# Side-chain replacements in a minibinder against a HEPN domain protein

The target was the SAV-6107-like HEPN domain-containing protein of Parenemella sanctibonifatiensis, possibly one domain of it: MMANSDPEARHRIDGLLWEADQVRSVAQRHLRAYAAAVAVGDLVLTARLPGHRPGAIPLSRIWRVLCRVAPEYAEWGLFFDSLTGRHREVLDGAQPSSREADDLLRDATSFRDRVVARLHHPAYRGRQLSEQRRRLASLGW

The starting design was a 67-residue minibinder: SKERIKRFKEIVKLYLELIKEALEEAKNPKNREEDLEFAKDLYEGLVRFVKEFVKSEIEEEKKKKKQ

The two are predicted to dock like this:
Amino acid sequence: MMANSDPEARHRIDGLLWEADQVRSVAQRHLRAYAAAVAVGDLVLTARLPGHRPGAIPLSRIWRVLCRVAPEYAEWGLFFDSLTGRHREVLDGAQPSSREADDLLRDATSFRDRVVARLHHPAYRGRQLSEQRRRLASLGW
Amino acid sequence: SKERIKRFKEIVKLYLELIKEALEEAKNPKNREEDLEFAKDLYEGLVRFVKEFVKSEIEEEKKKKKQ
Repeated sequence: MMANSDPEARHRIDGLLWEADQVRSVAQRHLRAYAAAVAVGDLVLTARLPGHRPGAIPLSRIWRVLCRVAPEYAEWGLFFDSLTGRHREVLDGAQPSSREADDLLRDATSFRDRVVARLHHPAYRGRQLSEQRRRLASLGW
Repeated sequence: SKERIKRFKEIVKLYLELIKEALEEAKNPKNREEDLEFAKDLYEGLVRFVKEFVKSEIEEEKKKKKQ
């Protein structure tokens, strides 16, 4: 497995988030923020499924696949999965509020930061998973 | 090497489970084309993974014999 795609994938993710922040259209911000989250999920999938072609997993399946292959991100996967229907509505012309689009941009950015931190600091990998489990346990999950 | 083989088996099992799920989802005609294409992409990913693993094991054996 070659890791050459990580810098390219990171660059694409950062570009999508930057574009989402810069566009004036609230709908376009929402669409690009969701696309950035998908790209972050795909980066995780590339790490967990050696041989996986980036971008090959359909949007209708990606979050369930993420939860299956990377349980440490299950909370993130469930969250973005809950937005799949809204993403489709915006594609079809629905107009999200500025707050809604900005919140999604913030959430996608946080997801990127969490994933990038784990990939660049392997010593924190088990620690990150343990912290997620503790948080879920404290919420009764 | 036992650890690498265990990880290899886990990844193969994960690929096979995902392929099975995609093929089960393809039973619904609404999503059939998408799910079959996804299953094909997973299969191709699995093949790439197996090829790289075998190549890596051969290179490791050559490296150990030279040392």

Two binder helices lay against a target loop, running from Leu49 to Arg61, and the helix after it. Binder Ile11, Leu14, Leu18, Phe38 and Phe49 covered a nonpolar surface formed by target Leu49, Pro50, Ile57, Pro58, Val65 and Val69. Binder Tyr15 hydrogen-bonded to the loop backbone, while binder Glu21 and Asp35 paired with target Arg68 and Arg61, respectively.

All structures and outcomes described here were predicted by a model, and none was measured.

## I11V

Binder Ile11, in the first helix, rested on target Pro50. Shortening it to valine left predicted affinity about level, and the starting design remained the reference. Valine still reached the proline, so the missing methyl group appeared dispensable.

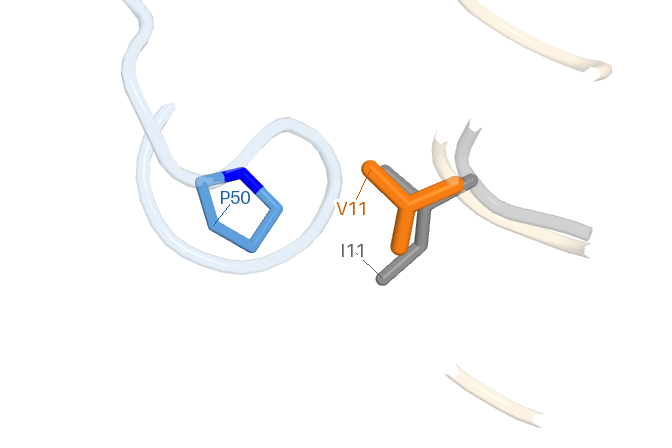
I11V beside target Pro50, with the old side chain in gray, the new one in orange and the target in blue. Throughout, dashed lines are the polar contacts of just the one model drawn; a bond that most other predictions lack is treated as absent in the text.

## I11L and F49I

Binder Ile11 and Phe49, one from each helix, both touched target Pro50. Replacing them with leucine and isoleucine came out behind in the prediction, and the pair was dropped.

Leu11 kept the proline contact, but Ile49 only grazed target Gly51. Binder Tyr15 traded its backbone hydrogen bonds with target Leu49 and Pro50 for one with Gly51. Losing an aromatic ring against proline was a plausible cause, although neither replacement was tested alone.

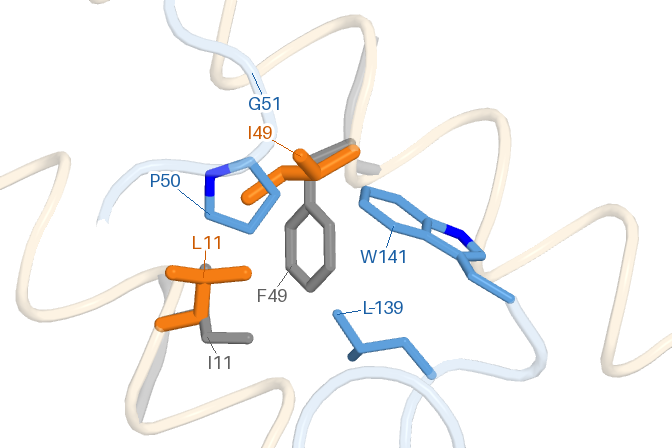
F49I and I11L with target Pro50, Gly51, Leu139 and Trp141, the old binder superposed on the new pose.

## F38L

In the second helix, binder Phe38 lay against target Ile57, Pro58, Arg61 and Val65. With leucine there, the variant was predicted to bind more tightly and became the reference.

Leu38 gave up target Pro58 but kept the other partners, and binder Glu34 and Asp35 gained salt bridges to target Arg61 and Arg64, respectively. The smaller side chain may have let this end of the helix settle better against the arginines.

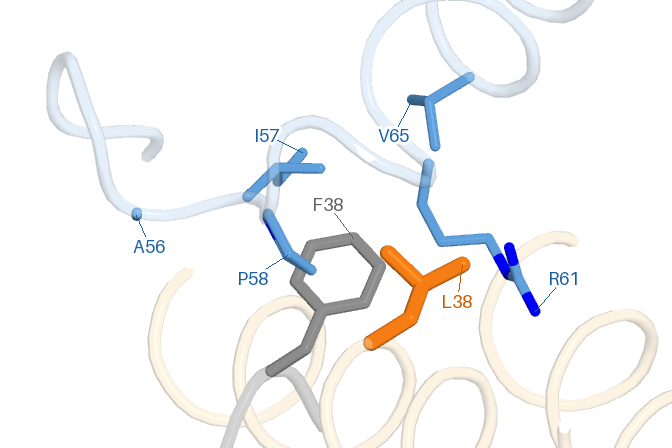
F38L among target Ala56, Ile57, Pro58, Arg61 and Val65.

## R4K

Binder Arg4, near the start of the first helix, had no lasting contact with the target. Lysine made no appreciable difference to the prediction and was not kept. It also stayed clear of the target and preserved the charge, which probably explained the tie.

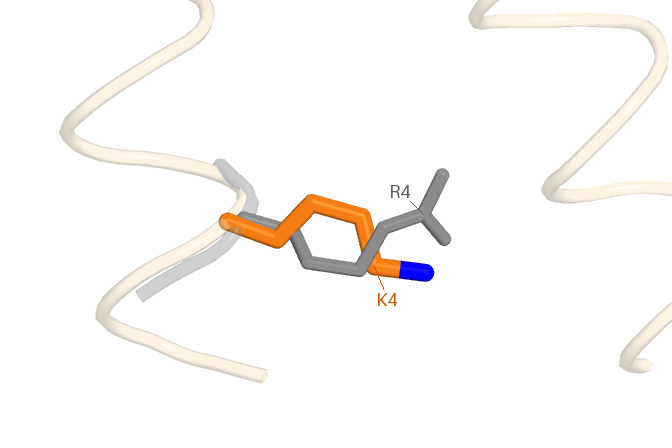
R4K, with no target residue near enough to draw.

## I11M and Y15W

Methionine replaced binder Ile11, which touched target Pro50, and tryptophan replaced binder Tyr15, which hydrogen-bonded to the backbone of target Leu49, Pro50 and His52. Predicted affinity held steady, and the reference stood.

Met11 stayed on the proline. Trp15 retained the hydrogen bond to target Pro50 and lay against Leu49, Gly51 and His52. Its broader ring may have made up in packing what it lost in hydrogen bonding.

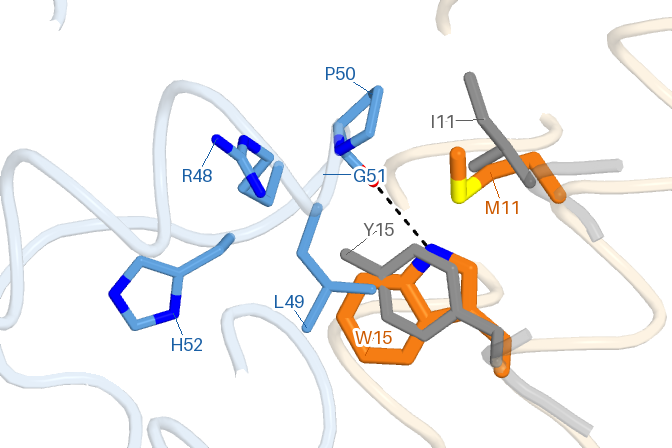
Y15W and I11M beside target Arg48 through His52.

## L14A and D41F

Binder Leu14, against target Leu49 and Val69, became alanine, while binder Asp41, against target Ala56, became phenylalanine. The combination was computed to be unfavorable and was discarded.

Ala14 scarcely reached target Leu49, and binder Glu17 lost its salt bridge to target Arg68. Phe41 touched target Ala56 and Pro58. Uncovering the nonpolar patch probably cost something, but the added ring could also have been responsible.

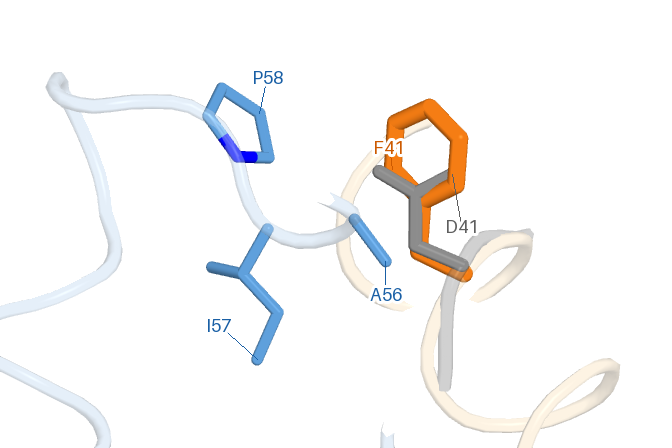
D41F with target Ala56, Ile57 and Pro58.

## R7M and N31Y

Binder Arg7, in the first helix, only brushed target Ala47, as binder loop residue Asn31 did target Arg61. When they became methionine and tyrosine, predicted affinity fell, and the reference was retained. Met7 reached target Leu139, while Tyr31 remained at the margin. These contacts did not explain the decline.

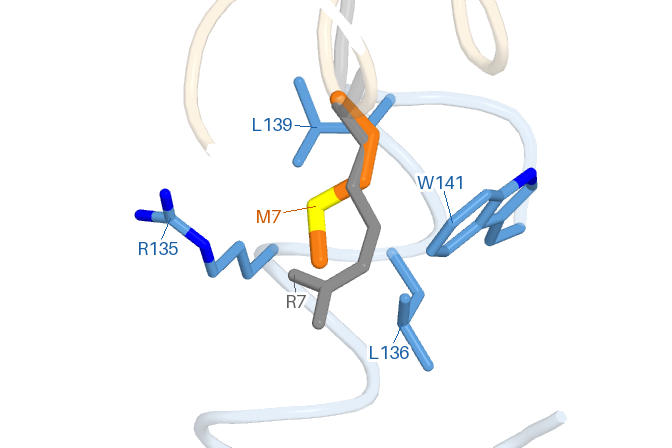
R7M with target Arg135, Leu136, Leu139 and Trp141, the old binder superposed on the new pose.

## R7F

Binder Arg7, with its glancing contact to target Ala47, was next replaced by phenylalanine. The variant came out level in the prediction and was not adopted. Phe7 met target Leu136, and binder Arg4 gained packing and a backbone hydrogen bond with target Leu139. Added contact with this region evidently did not guarantee a gain.

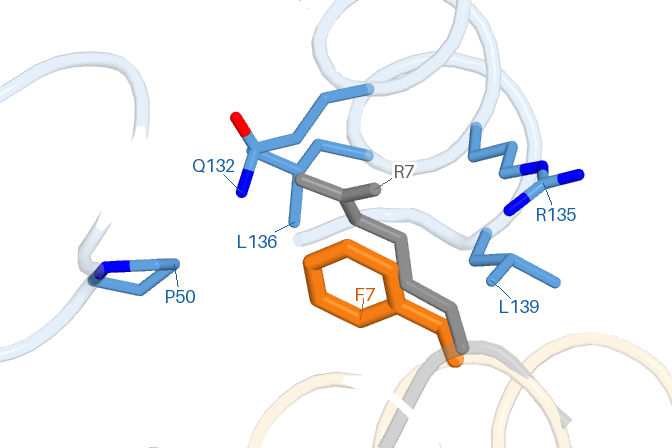
R7F with target Pro50, Gln132, Arg135, Leu136 and Leu139, the old binder superposed on the new pose.

## G45M

Binder Gly45, in the second helix, made only faint contact with target Pro50 and Gly51. The methionine variant was predicted to bind more weakly and was set aside.

Met45 touched target Leu49, Gly51, His52, Ala56 and Ile57. However, binder Tyr15 lost its hydrogen bond to target His52, and binder Leu38 and Asp41 parted from target Ile57 and Ala56. The long side chain probably crowded the loop where glycine had left it room.

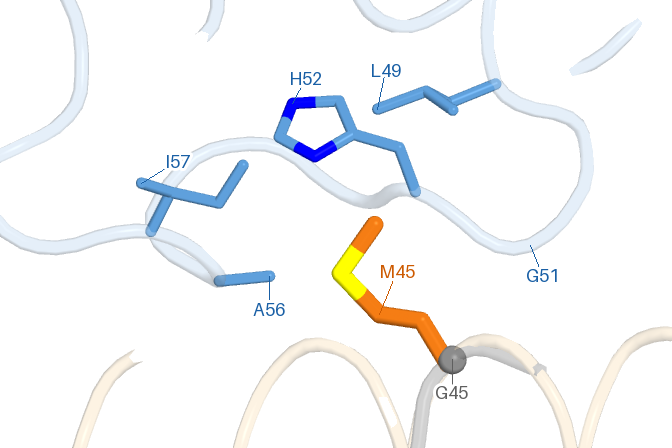
G45M with target Leu49, Gly51, His52, Ala56 and Ile57, the old binder superposed on the new pose.

## R7F and D41A

Phenylalanine again replaced binder Arg7, which skimmed target Ala47, and alanine replaced binder Asp41, which rested on target Ala56. Predicted affinity rose, and this variant became the reference.

Phe7 now lay against target Pro50, Arg135 and Leu139, and Ala41 touched target Ile57. Binder Arg4 and Ser56 engaged target Leu139, and binder Glu52 met target Trp141. Removing a carboxylate from a nonpolar surface may have eased burial and let the ring seat differently. R7F alone had been neutral, but without a variant carrying only D41A, an alanine effect could not be separated from cooperation between the two.

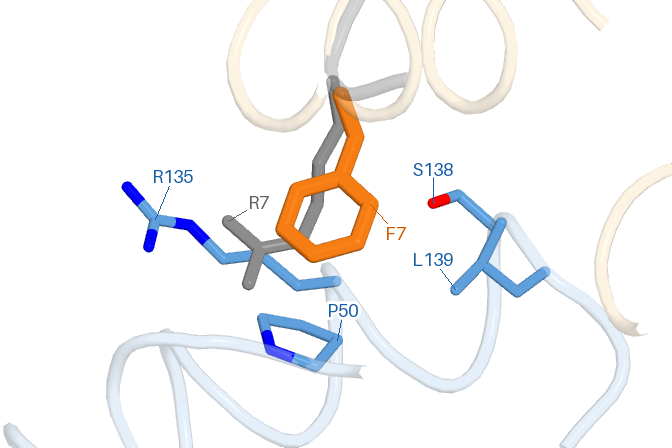
R7F with target Pro50, Arg135, Ser138 and Leu139, the old binder superposed on the new pose.

## R4K and L38F

Binder Arg4 now hydrogen-bonded to the backbone of target Ser138 and Leu139, while binder Leu38 touched target Ile57, Arg61 and Val65. Changing them to lysine and phenylalanine put the variant behind in the prediction, so neither was kept.

Lys4 touched target Leu139 without the hydrogen bonds. Phe38 regained target Pro58, but binder Leu18 lost target Leu49 and Val69, and binder Ala41 lost target Ile57. The ring may have held its neighbors off the surface, consistent with the earlier preference for leucine.

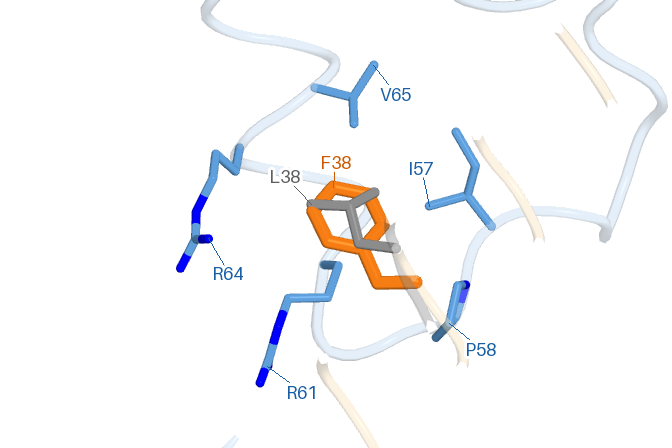
L38F among target Ile57, Pro58, Arg61, Arg64 and Val65.

## R4K with Phe7 and Ala41 present

Lysine alone then replaced binder Arg4, the backbone partner of target Ser138 and Leu139. Predicted affinity was essentially unchanged, and the reference stayed. Lys4 moved to target Trp141, while binder Glu52 and Ser56 lost their contacts with target Trp141 and Leu139. That tolerance pointed to Phe38 as the likelier liability in the preceding pair.

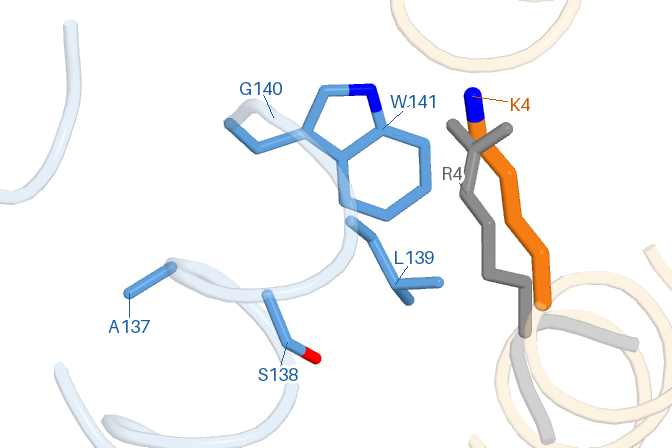
R4K beside target Ala137 through Trp141.

## R4A and N28A

Alanine replaced both binder Arg4, at target Ser138 and Leu139, and binder Asn28, a loop residue with no persistent target partner. The prediction was a tie, leaving the reference in place. Neither alanine engaged the target, and binder Phe7 lost target Arg135 and Leu139. These peripheral contacts therefore seemed to contribute little.

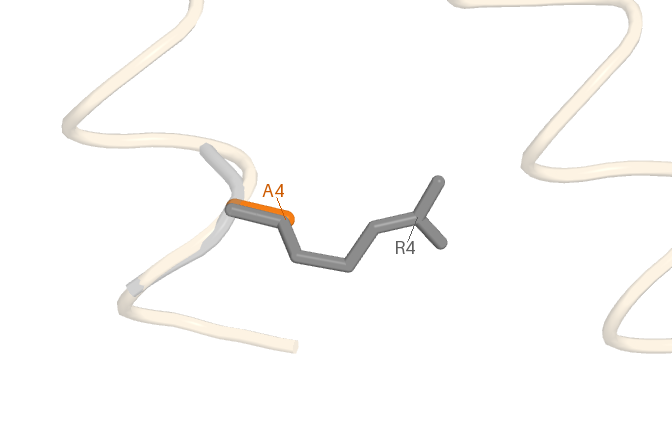
R4A, the old binder superposed on the new pose, with no target residue near enough to draw.

## L38Y

Binder Leu38, set against target Ile57, Arg61 and Val65, became tyrosine. This replacement was computed to be unfavorable and was not retained.

Tyr38 kept the same partners, but binder Leu18 lost target Val69, and binder Phe7 lost target Arg135 and Leu139. Since phenylalanine had also trailed leucine, ring bulk seemed a better explanation than the hydroxyl alone.

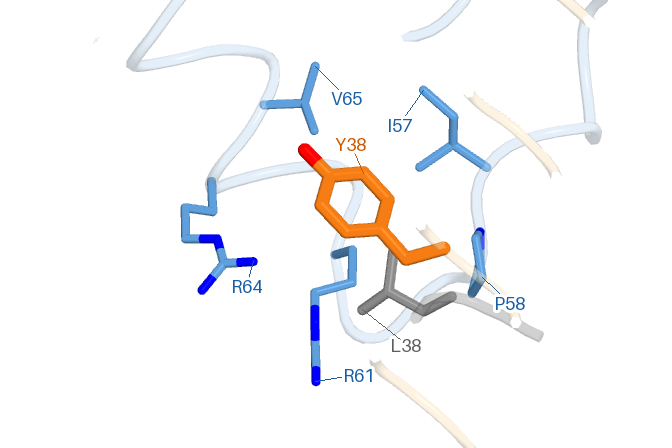
L38Y among target Ile57, Pro58, Arg61, Arg64 and Val65.

## S56M

Binder Ser56, in the second helix, hydrogen-bonded to the backbone of target Leu139. With methionine, the variant was predicted to bind about as tightly, and serine stayed. Met56 lay against target Leu139 and Trp141, apparently an even exchange of a hydrogen bond for nonpolar contact.

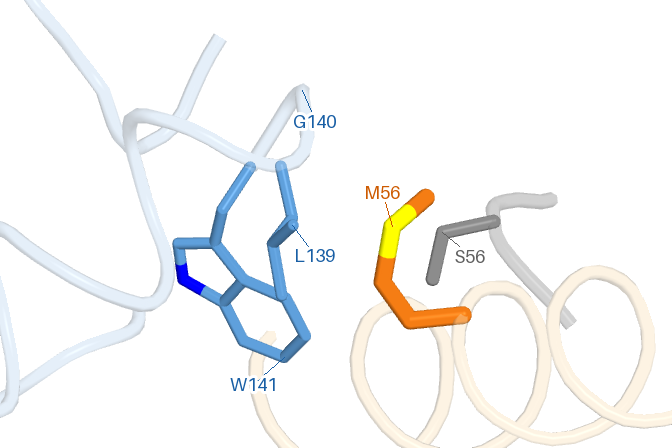
S56M with target Leu139, Gly140 and Trp141.

## K64E

Binder Lys64, near the end of the second helix, had no stable target partner. Reversing its charge with glutamate was neutral in the prediction and was not carried forward. Glu64 likewise found no partner. Binder Glu52 and Ser56 again let go of target Trp141 and Leu139 at no evident cost.

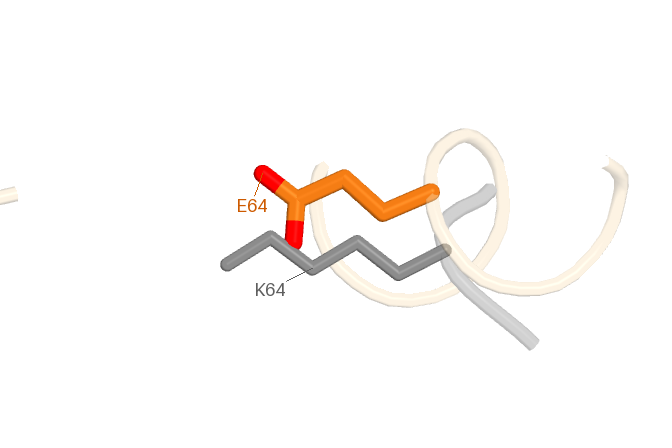
K64E, the old binder superposed on the new pose, with no target residue near enough to draw.

## The resulting design and what the target favored

The best design carried R7F, F38L and D41A. It came out far ahead of the start in the prediction, with a confidently modelled interface.

Its sequence was: SKERIKFFKEIVKLYLELIKEALEEAKNPKNREEDLELAKALYEGLVRFVKEFVKSEIEEEKKKKKQ

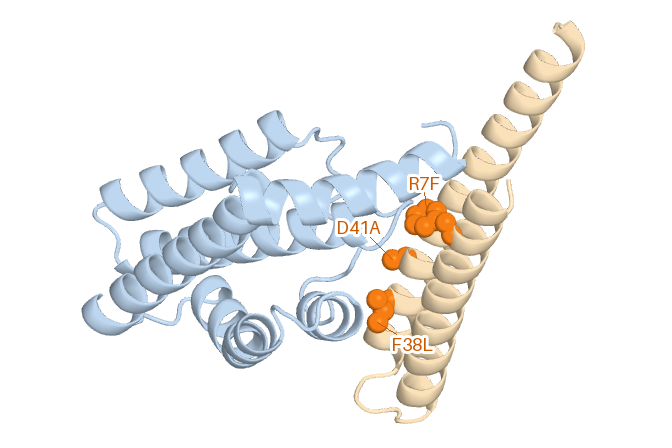
The final complex, with the target in pale blue, the binder in pale orange and the side chains that differ from the start as orange spheres.

The predictions favored a nonpolar binder face fitted closely to the target loop. Binder Phe7, Ile11 and Phe49 gathered around target Pro50, with valine also acceptable at position 11. Binder Leu14 and Leu18 covered target Leu49 and Val69, and position 15 supplied an aromatic side chain able to hydrogen-bond to the loop backbone. Beside target Ile57, the preferred binder residues were compact: leucine at 38, glycine at 45 and, together with Phe7, alanine at 41.

Acidic residues bordered this face, with binder Glu17 and Glu21 pairing with target Arg68, and binder Glu34 and Asp35 with target Arg61, although none was replaced to test its worth. Binder positions 4, 28, 56 and 64 tolerated change.

The predictions disfavored aromatic rings at binder position 38 and a long side chain at 45. Shrinking binder Leu14 or Phe49, placing a ring at 41, and combining Met7 with Tyr31 also looked best avoided, though that evidence came only from paired replacements.